# Fitting a nanobody to a helical face of a peptidoglycan-binding protein

A protein surface that mixes aromatic rings with charged side chains poses a chemical problem: covering the rings sheds water favorably, but burying a charge without a partner is costly. The largely helical site on this target, a peptidoglycan-binding protein, was such a surface, with tryptophan and tyrosine beside lysine and glutamate.

Target sequence: MAGTAVLLGGALATAPAALAAPAADTCRGVSTVGLYCGYDPGTKWAEQGSKGAHVKEIQALINETTVYRKASGKRLSVDGDFGPATKAAVTWFQWYYIGESASDGIVGPQTWKELRYGKR

Starting nanobody: QVQLVESGGGLVQAGGSLRLSCAASGFTSDDYLMAWYRQAPGKEREWVAAILFSGSFTKYADSVKGRFTISRDNAKNTVYLQMNSLKPEDTAVYYCYVISSPKYWGQGTQVTVSA

A model of the two together, with the target as the first chain:
Amino acid sequence: MAGTAVLLGGALATAPAALAAPAADTCRGVSTVGLYCGYDPGTKWAEQGSKGAHVKEIQALINETTVYRKASGKRLSVDGDFGPATKAAVTWFQWYYIGESASDGIVGPQTWKELRYGKR
Amino acid sequence: QVQLVESGGGLVQAGGSLRLSCAASGFTSDDYLMAWYRQAPGKEREWVAAILFSGSFTKYADSVKGRFTISRDNAKNTVYLQMNSLKPEDTAVYYCYVISSPKYWGQGTQVTVSA
């Protein structure tokens, strides 16, 4: 569920209930980033063992902007921990959206480009 | 570790049928994607069909749509490629390939379609 904060001028007693930024798994296009799920606007290298917000972003992008959930019947945990499940999902994403030669399970520049800007 | 053994190849006349099998062992996940690739003499290896293990996701190269069917028998950990209406241009070594662990290719099985 995406939420949008709207500032309404006027009454001091009702600062807009701070409508939260979109939920963590709400993904949208952002002109300076590409597809963006709210966790990390960067493109930091990620591989099995990596941890952090960029891993959450990868997990959310796969869940919400690809056919992974429909195809696999599952949803990646968006936990920021690049474990075997995340590696498998990344490897599938690379095979399906990029090509077999890119299917190494490592999120470098080519994979980030497809995650952010790939048509799908 | 995953090991893949293809079988079912052979010589068949154009218009005929064959069923290829890919038996997987060392399998540790229910959620893997298997693909069939083929390589004709003097050509690059090309993708043919794929099936995602956990669901009914299947996808085919345009050159085989309507003629080939990929399927799976979970009890036997085996994936099949039913090839119907075979043409001489389907002649190739057919390989199975699993995506969800270190890359594994089978040894391949020869399919030869005579005119």

All structures and changes in binding described here were computed, not measured. Residues are numbered sequentially along each chain, without an antibody scheme.

In the starting model, binder Leu33, Tyr37, Trp47, Ala50 and Ile99 surrounded target Trp95, while binder Asp31 and Lys103 formed salt bridges with target Lys74 and Glu100, respectively. Each candidate was built from and compared with the parent sequence, the best design up to that point. Its substitutions were carried forward only where stated.

1. D31Y with K59Y was predicted to impair binding. In CDR1, Tyr31 lay against target Lys74 and Ala85 but could not keep the aspartate's salt bridge to Lys74. In CDR2, Tyr59 touched target Tyr96, as the lysine had. The missing charge pair was a plausible cost, although neither substitution was tested alone.

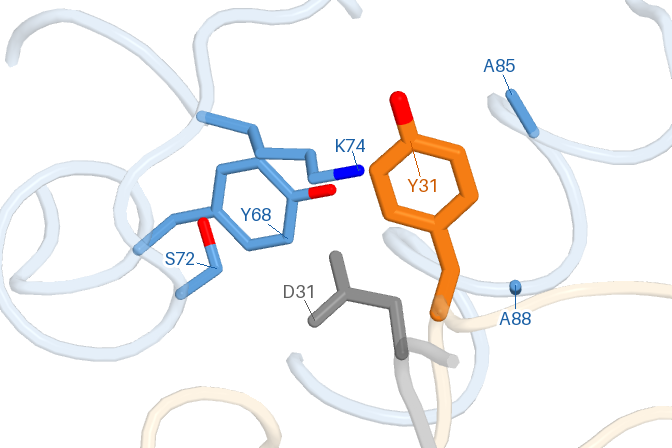
D31Y near target Lys74 and Ala85, with the old side chain in gray, the new one in orange and target residues in blue. Only one of the repeated predictions is pictured each time, with dashes for its possible hydrogen bonds; the text follows the consensus of the predictions, so the two can differ.

2. A50S, in CDR2, was predicted to impair binding. The alanine had rested against target Trp95, and the serine candidate could not be placed reliably. A hydroxyl may have been unwelcome against the indole ring.

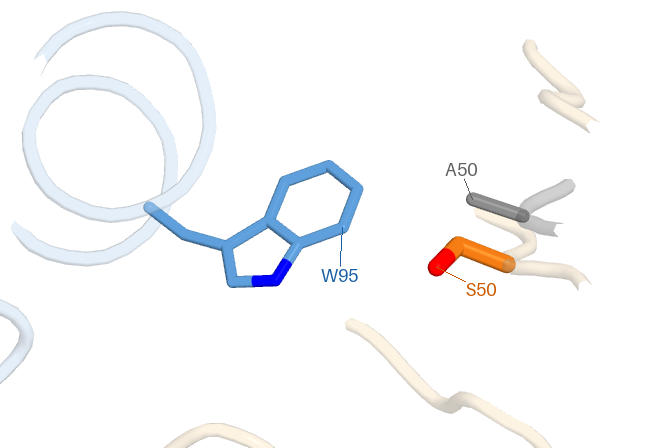
A50S beside target Trp95.

3. F57W was predicted to improve binding and entered the parent sequence. Both rings at this CDR2 position met target Ala71 and Tyr96, so the larger indole probably covered the same patch more fully. Elsewhere, target Glu100 gained contact with binder Trp105 but lost its hydrogen bond to binder Tyr97.

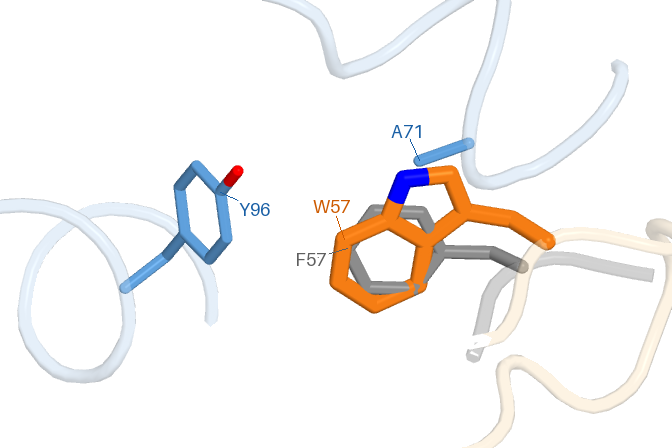
F57W beside target Ala71 and Tyr96.

4. For W57Y, the prediction was impaired binding. Tyrosine still touched target Ala71 and Tyr96 and added a hydrogen bond to the latter, while binder Tyr97 regained its bond to target Glu100. Ring area seemed to matter more here than added hydrogen bonds.

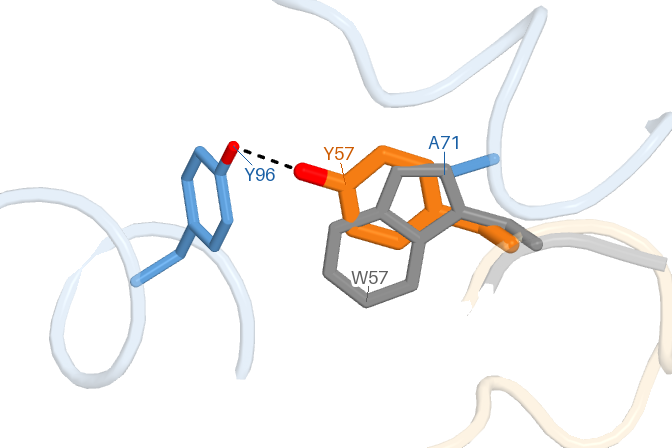
W57Y beside target Ala71 and Tyr96.

5. Together, A50V and K59L were predicted to impair binding severely. Val50 stayed against target Trp95, but Leu59 only grazed target Tyr96, where the lysine had packed. The nanobody shifted, and its Trp105 left target Glu100. Either branched side chain could have disturbed the fit of CDR2.

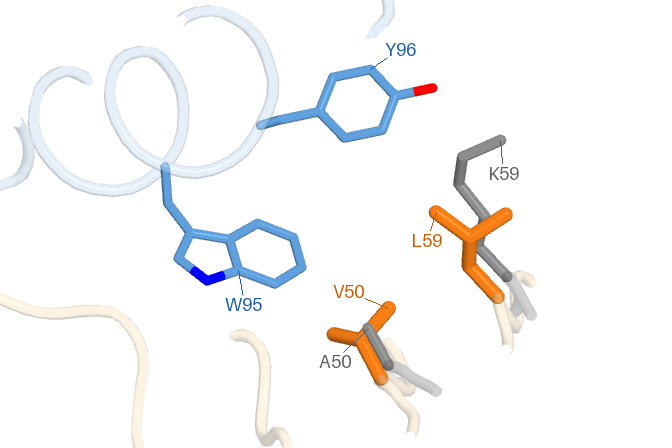
A50V and K59L with target Trp95 and Tyr96.

6. The combination L33F, A50G, Y97F and S101L was predicted to impair binding greatly. The original residues, spread across the three CDRs, had contacted target Trp92, Trp95, Glu100 and Asp104, respectively. No dependable bound structure emerged, so the damage could not be assigned to any one substitution.

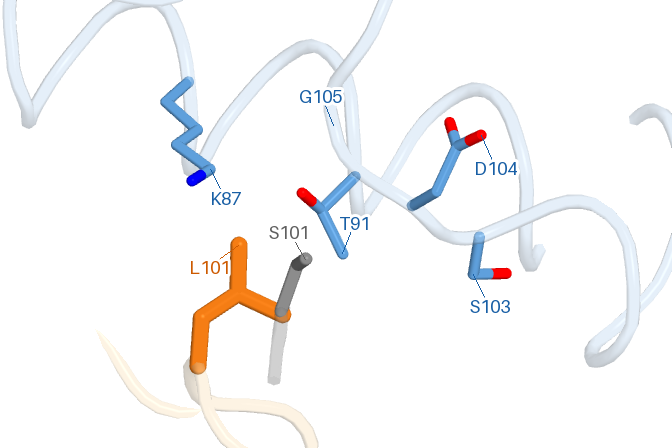
S101L near target Lys87, Thr91 and Asp104.

7. S101N, in CDR3, was predicted to impair binding. Asparagine kept the serine's hydrogen bond to the target Asp104 backbone and packed against target Lys87 instead of Asp104. Despite gains elsewhere, binder Tyr37, Lys103 and Trp105 lost their packing with target Glu100, suggesting that the larger side chain unsettled that region.

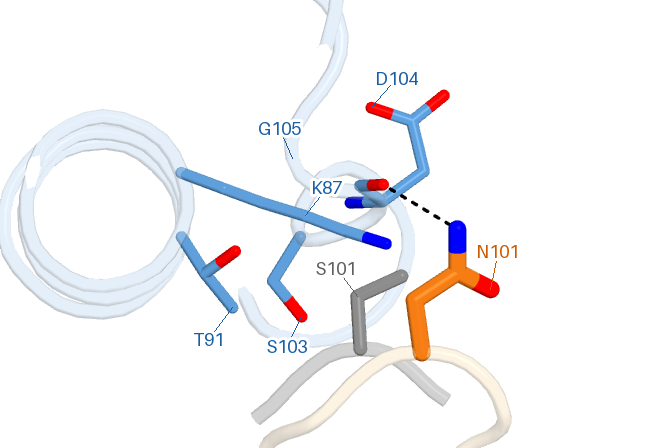
S101N with target Lys87, Thr91 and Asp104.

8. Pairing Y97N with K103F was predicted to impair binding sharply. Both original CDR3 residues had pressed against target Glu100, and the lysine also supplied a salt bridge and a hydrogen bond to its backbone. The new pose was uncertain, but depriving the glutamate of its partners was a likely cause.

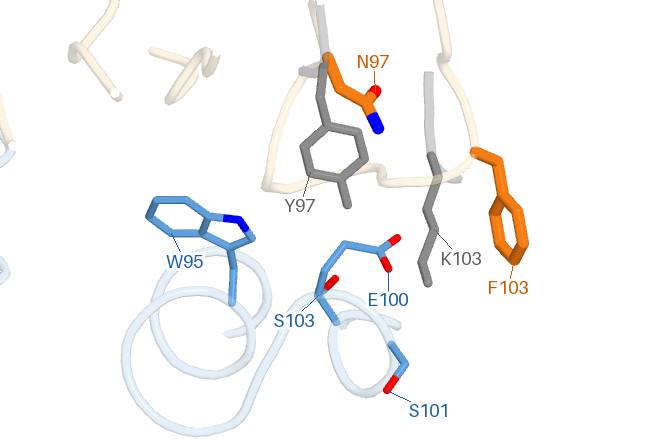
Y97N and K103F laid onto the parent sequence's pose, near target Trp95 and Glu100.

9. K103N alone was predicted to impair binding severely. Again no reliable pose was found. Asparagine is shorter than lysine and neutral, so the result suggested that target Glu100 needed a partner with both reach and positive charge.

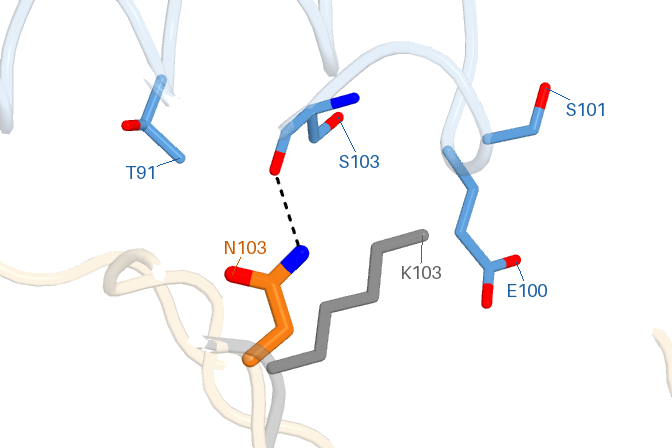
K103N near target Glu100, Ser101 and Ser103.

10. With A35I in CDR1, binding was predicted to be impaired. Isoleucine packed against target Trp95, which alanine had scarcely reached, and binder Arg45 gained a salt bridge to target Glu100. However, binder Tyr97 lost its packing on that glutamate, and binder Ser101 and Lys103 lost hydrogen bonds to the target backbone. Filling one gap apparently disturbed CDR3.

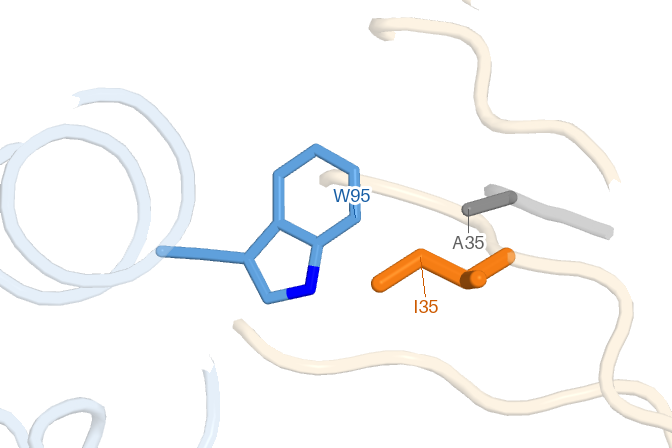
A35I beside target Trp95.

11. A candidate carrying G55L, I99N, S100G and S101G was predicted to impair binding. Leu55 gave CDR2 new contact with target Ala71 and Ser72. In CDR3, Asn99 traded the isoleucine's packing on target Trp92 and Trp95 for contact with target Thr91 and a hydrogen bond to the target Ser103 backbone. The glycines only brushed the surface, and the bond to target Asp104 vanished. Lost hydrophobic contact and a floppier loop may have outweighed the gains.

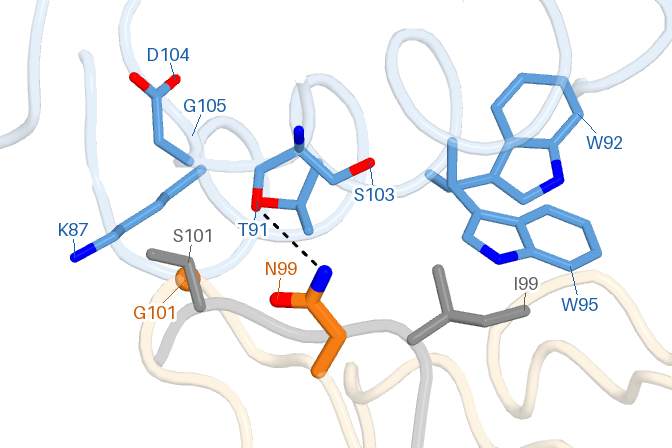
I99N and S101G near target Thr91, Trp92, Trp95 and Asp104.

12. A candidate carrying L52F, G55T, I99L and S101A was predicted to improve binding and became the parent sequence. Phe52 extended the leucine's contact with target Ala71 to Ser72 and Trp92. Where glycine had made no lasting contact, Thr55 hydrogen-bonded to the target Ala71 backbone and touched Ser72. Leu99 lay against target Thr91 and Trp95, and Ala101 exchanged the bond to target Asp104 for packing on Lys87 and Thr91. Both loops seemed to fit the helices better, though the credit could not be divided.

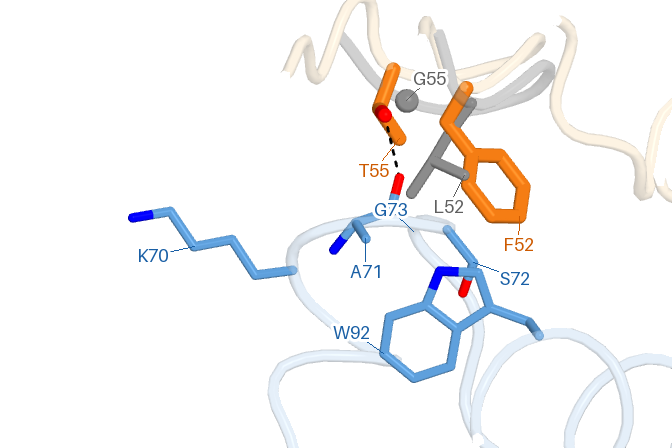
L52F and G55T near target Ala71, Ser72 and Trp92.

13. A50V, now on its own, was predicted to impair binding. Valine touched target Trp95 as alanine had, but binder Tyr37 lost contact with target Glu100. Taken with the serine result, this suggested a tight nonpolar space suited to a methyl group.

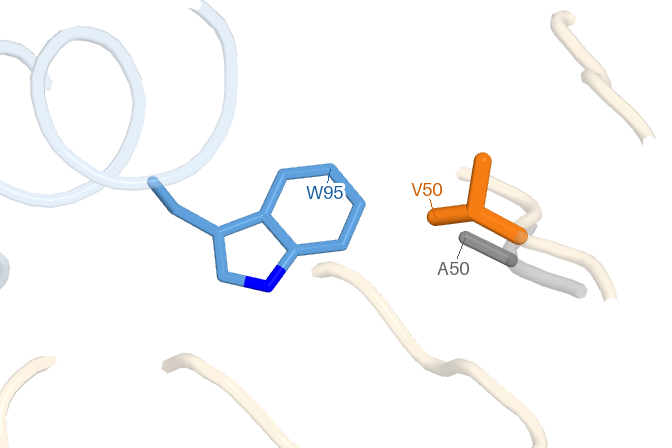
A50V beside target Trp95.

14. Y32K with P102N was predicted to improve binding greatly, and both joined the parent sequence. Neither residue at CDR1 position 32 engaged the target consistently, nor had the CDR3 proline. Asn102 hydrogen-bonded to target Lys87, and the backbone of binder Ser100 gained a bond to target Thr91. Removing proline may have let the loop settle onto the helix, while the contacts left any role for Lys32 unexplained.

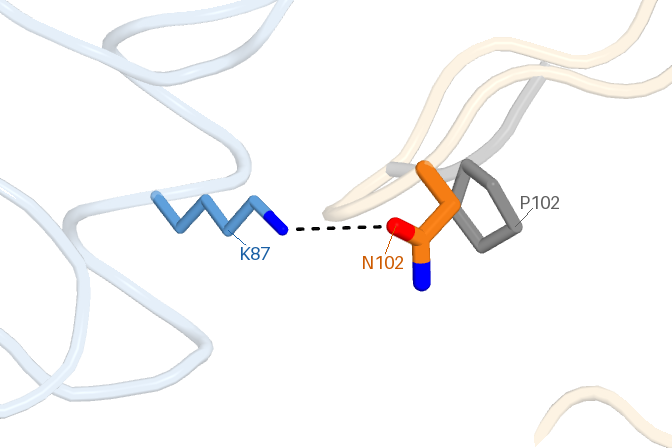
P102N beside target Lys87.

15. The set S54V, T55S, A101P and N102R was predicted to impair binding markedly. Val54 lost the hydrogen bond to the target Ser72 backbone, while Ser55 kept its bond to target Ala71 but no longer packed on Ser72. Pro101 touched target Lys87, Ala88 and Thr91, yet Arg102 found no stable partner, and the CDR3 hydrogen bonds to target Lys87 and Thr91 disappeared. These polar losses probably added up.

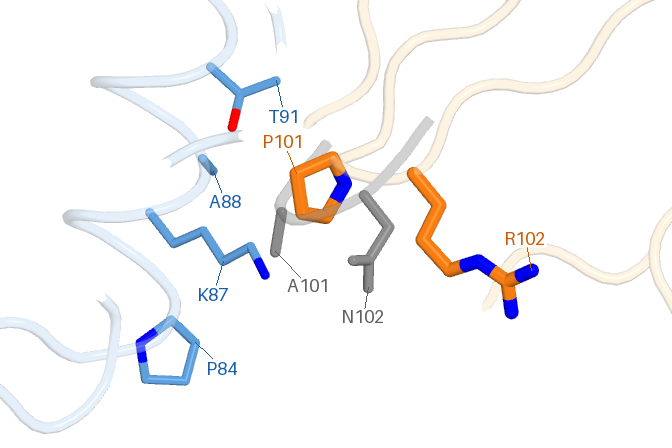
A101P and N102R near target Lys87, Ala88 and Thr91.

16. For F52M with W57L, the prediction was severely impaired binding. Met52 retained target Ala71 and Trp92 but lost Ser72. Leu57 touched target Lys70 and Ala71, leaving Tyr96. Aliphatic side chains seemed poor replacements for the broad rings of CDR2, although their separate effects were unknown.

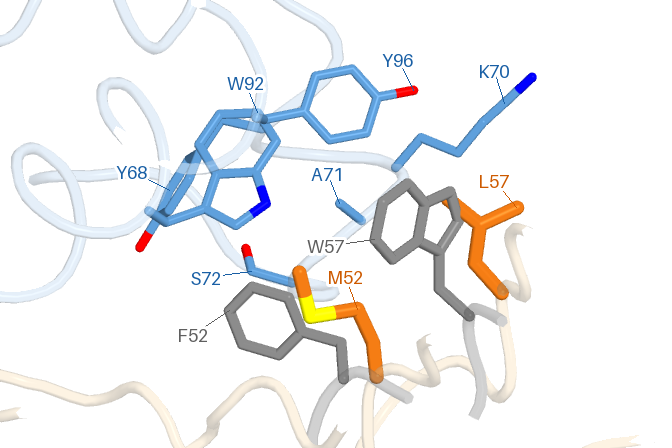
F52M and W57L near target Ala71, Ser72, Trp92 and Tyr96.

17. F52R and L99T together were predicted to impair binding greatly. Arg52 kept target Ala71 and Ser72 but lost Trp92, while Thr99 left target Trp95 and hardly reached Thr91. Binder Lys103 gained a hydrogen bond to the target backbone, but binder Tyr97 and Ser100 lost their bonds to target Glu100 and Thr91. The polar replacements probably left the target's tryptophans poorly covered.

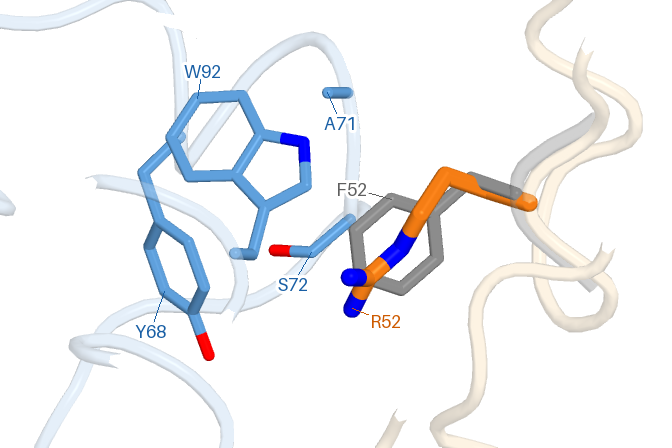
F52R near target Tyr68, Ala71, Ser72 and Trp92.

The best design was candidate 14, which carried Y32K, L52F, G55T, F57W, I99L, S101A and P102N. It had a confidently modelled interface and was predicted to bind far better than the starting nanobody.

Final sequence: QVQLVESGGGLVQAGGSLRLSCAASGFTSDDKLMAWYRQAPGKEREWVAAIFFSTSWTKYADSVKGRFTISRDNAKNTVYLQMNSLKPEDTAVYYCYVLSANKYWGQGTQVTVSA

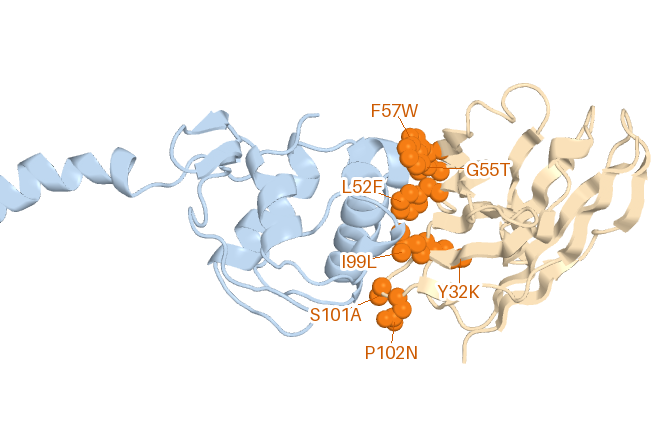
The final complex, with the target in pale blue, the binder in pale orange and side chains that differ from the start as orange spheres.

The predictions favored a close, mostly nonpolar fit around target Trp95, supplied by binder Leu33, Tyr37, Trp47, Ala50, Tyr97 and Leu99, with small alanines kept at binder positions 35 and 50. They also favored broad rings in CDR2: tryptophan at 57 against target Ala71 and Tyr96 and, on evidence from combined substitutions only, phenylalanine at 52 against target Trp92.

Around that core, the preferred design paired binder Lys103 with target Glu100 and kept acidic CDR1 residues near target Lys74. Short polar side chains at binder positions 54, 55 and 102 bonded to the backbone of target Ser72 and Ala71 and to target Lys87. The changes to avoid, by these predictions, were crowding Trp95, shrinking the CDR2 rings, making hydrophobic contacts polar and removing charge partners. A new local contact often failed to improve predicted binding when other contacts were lost along with it.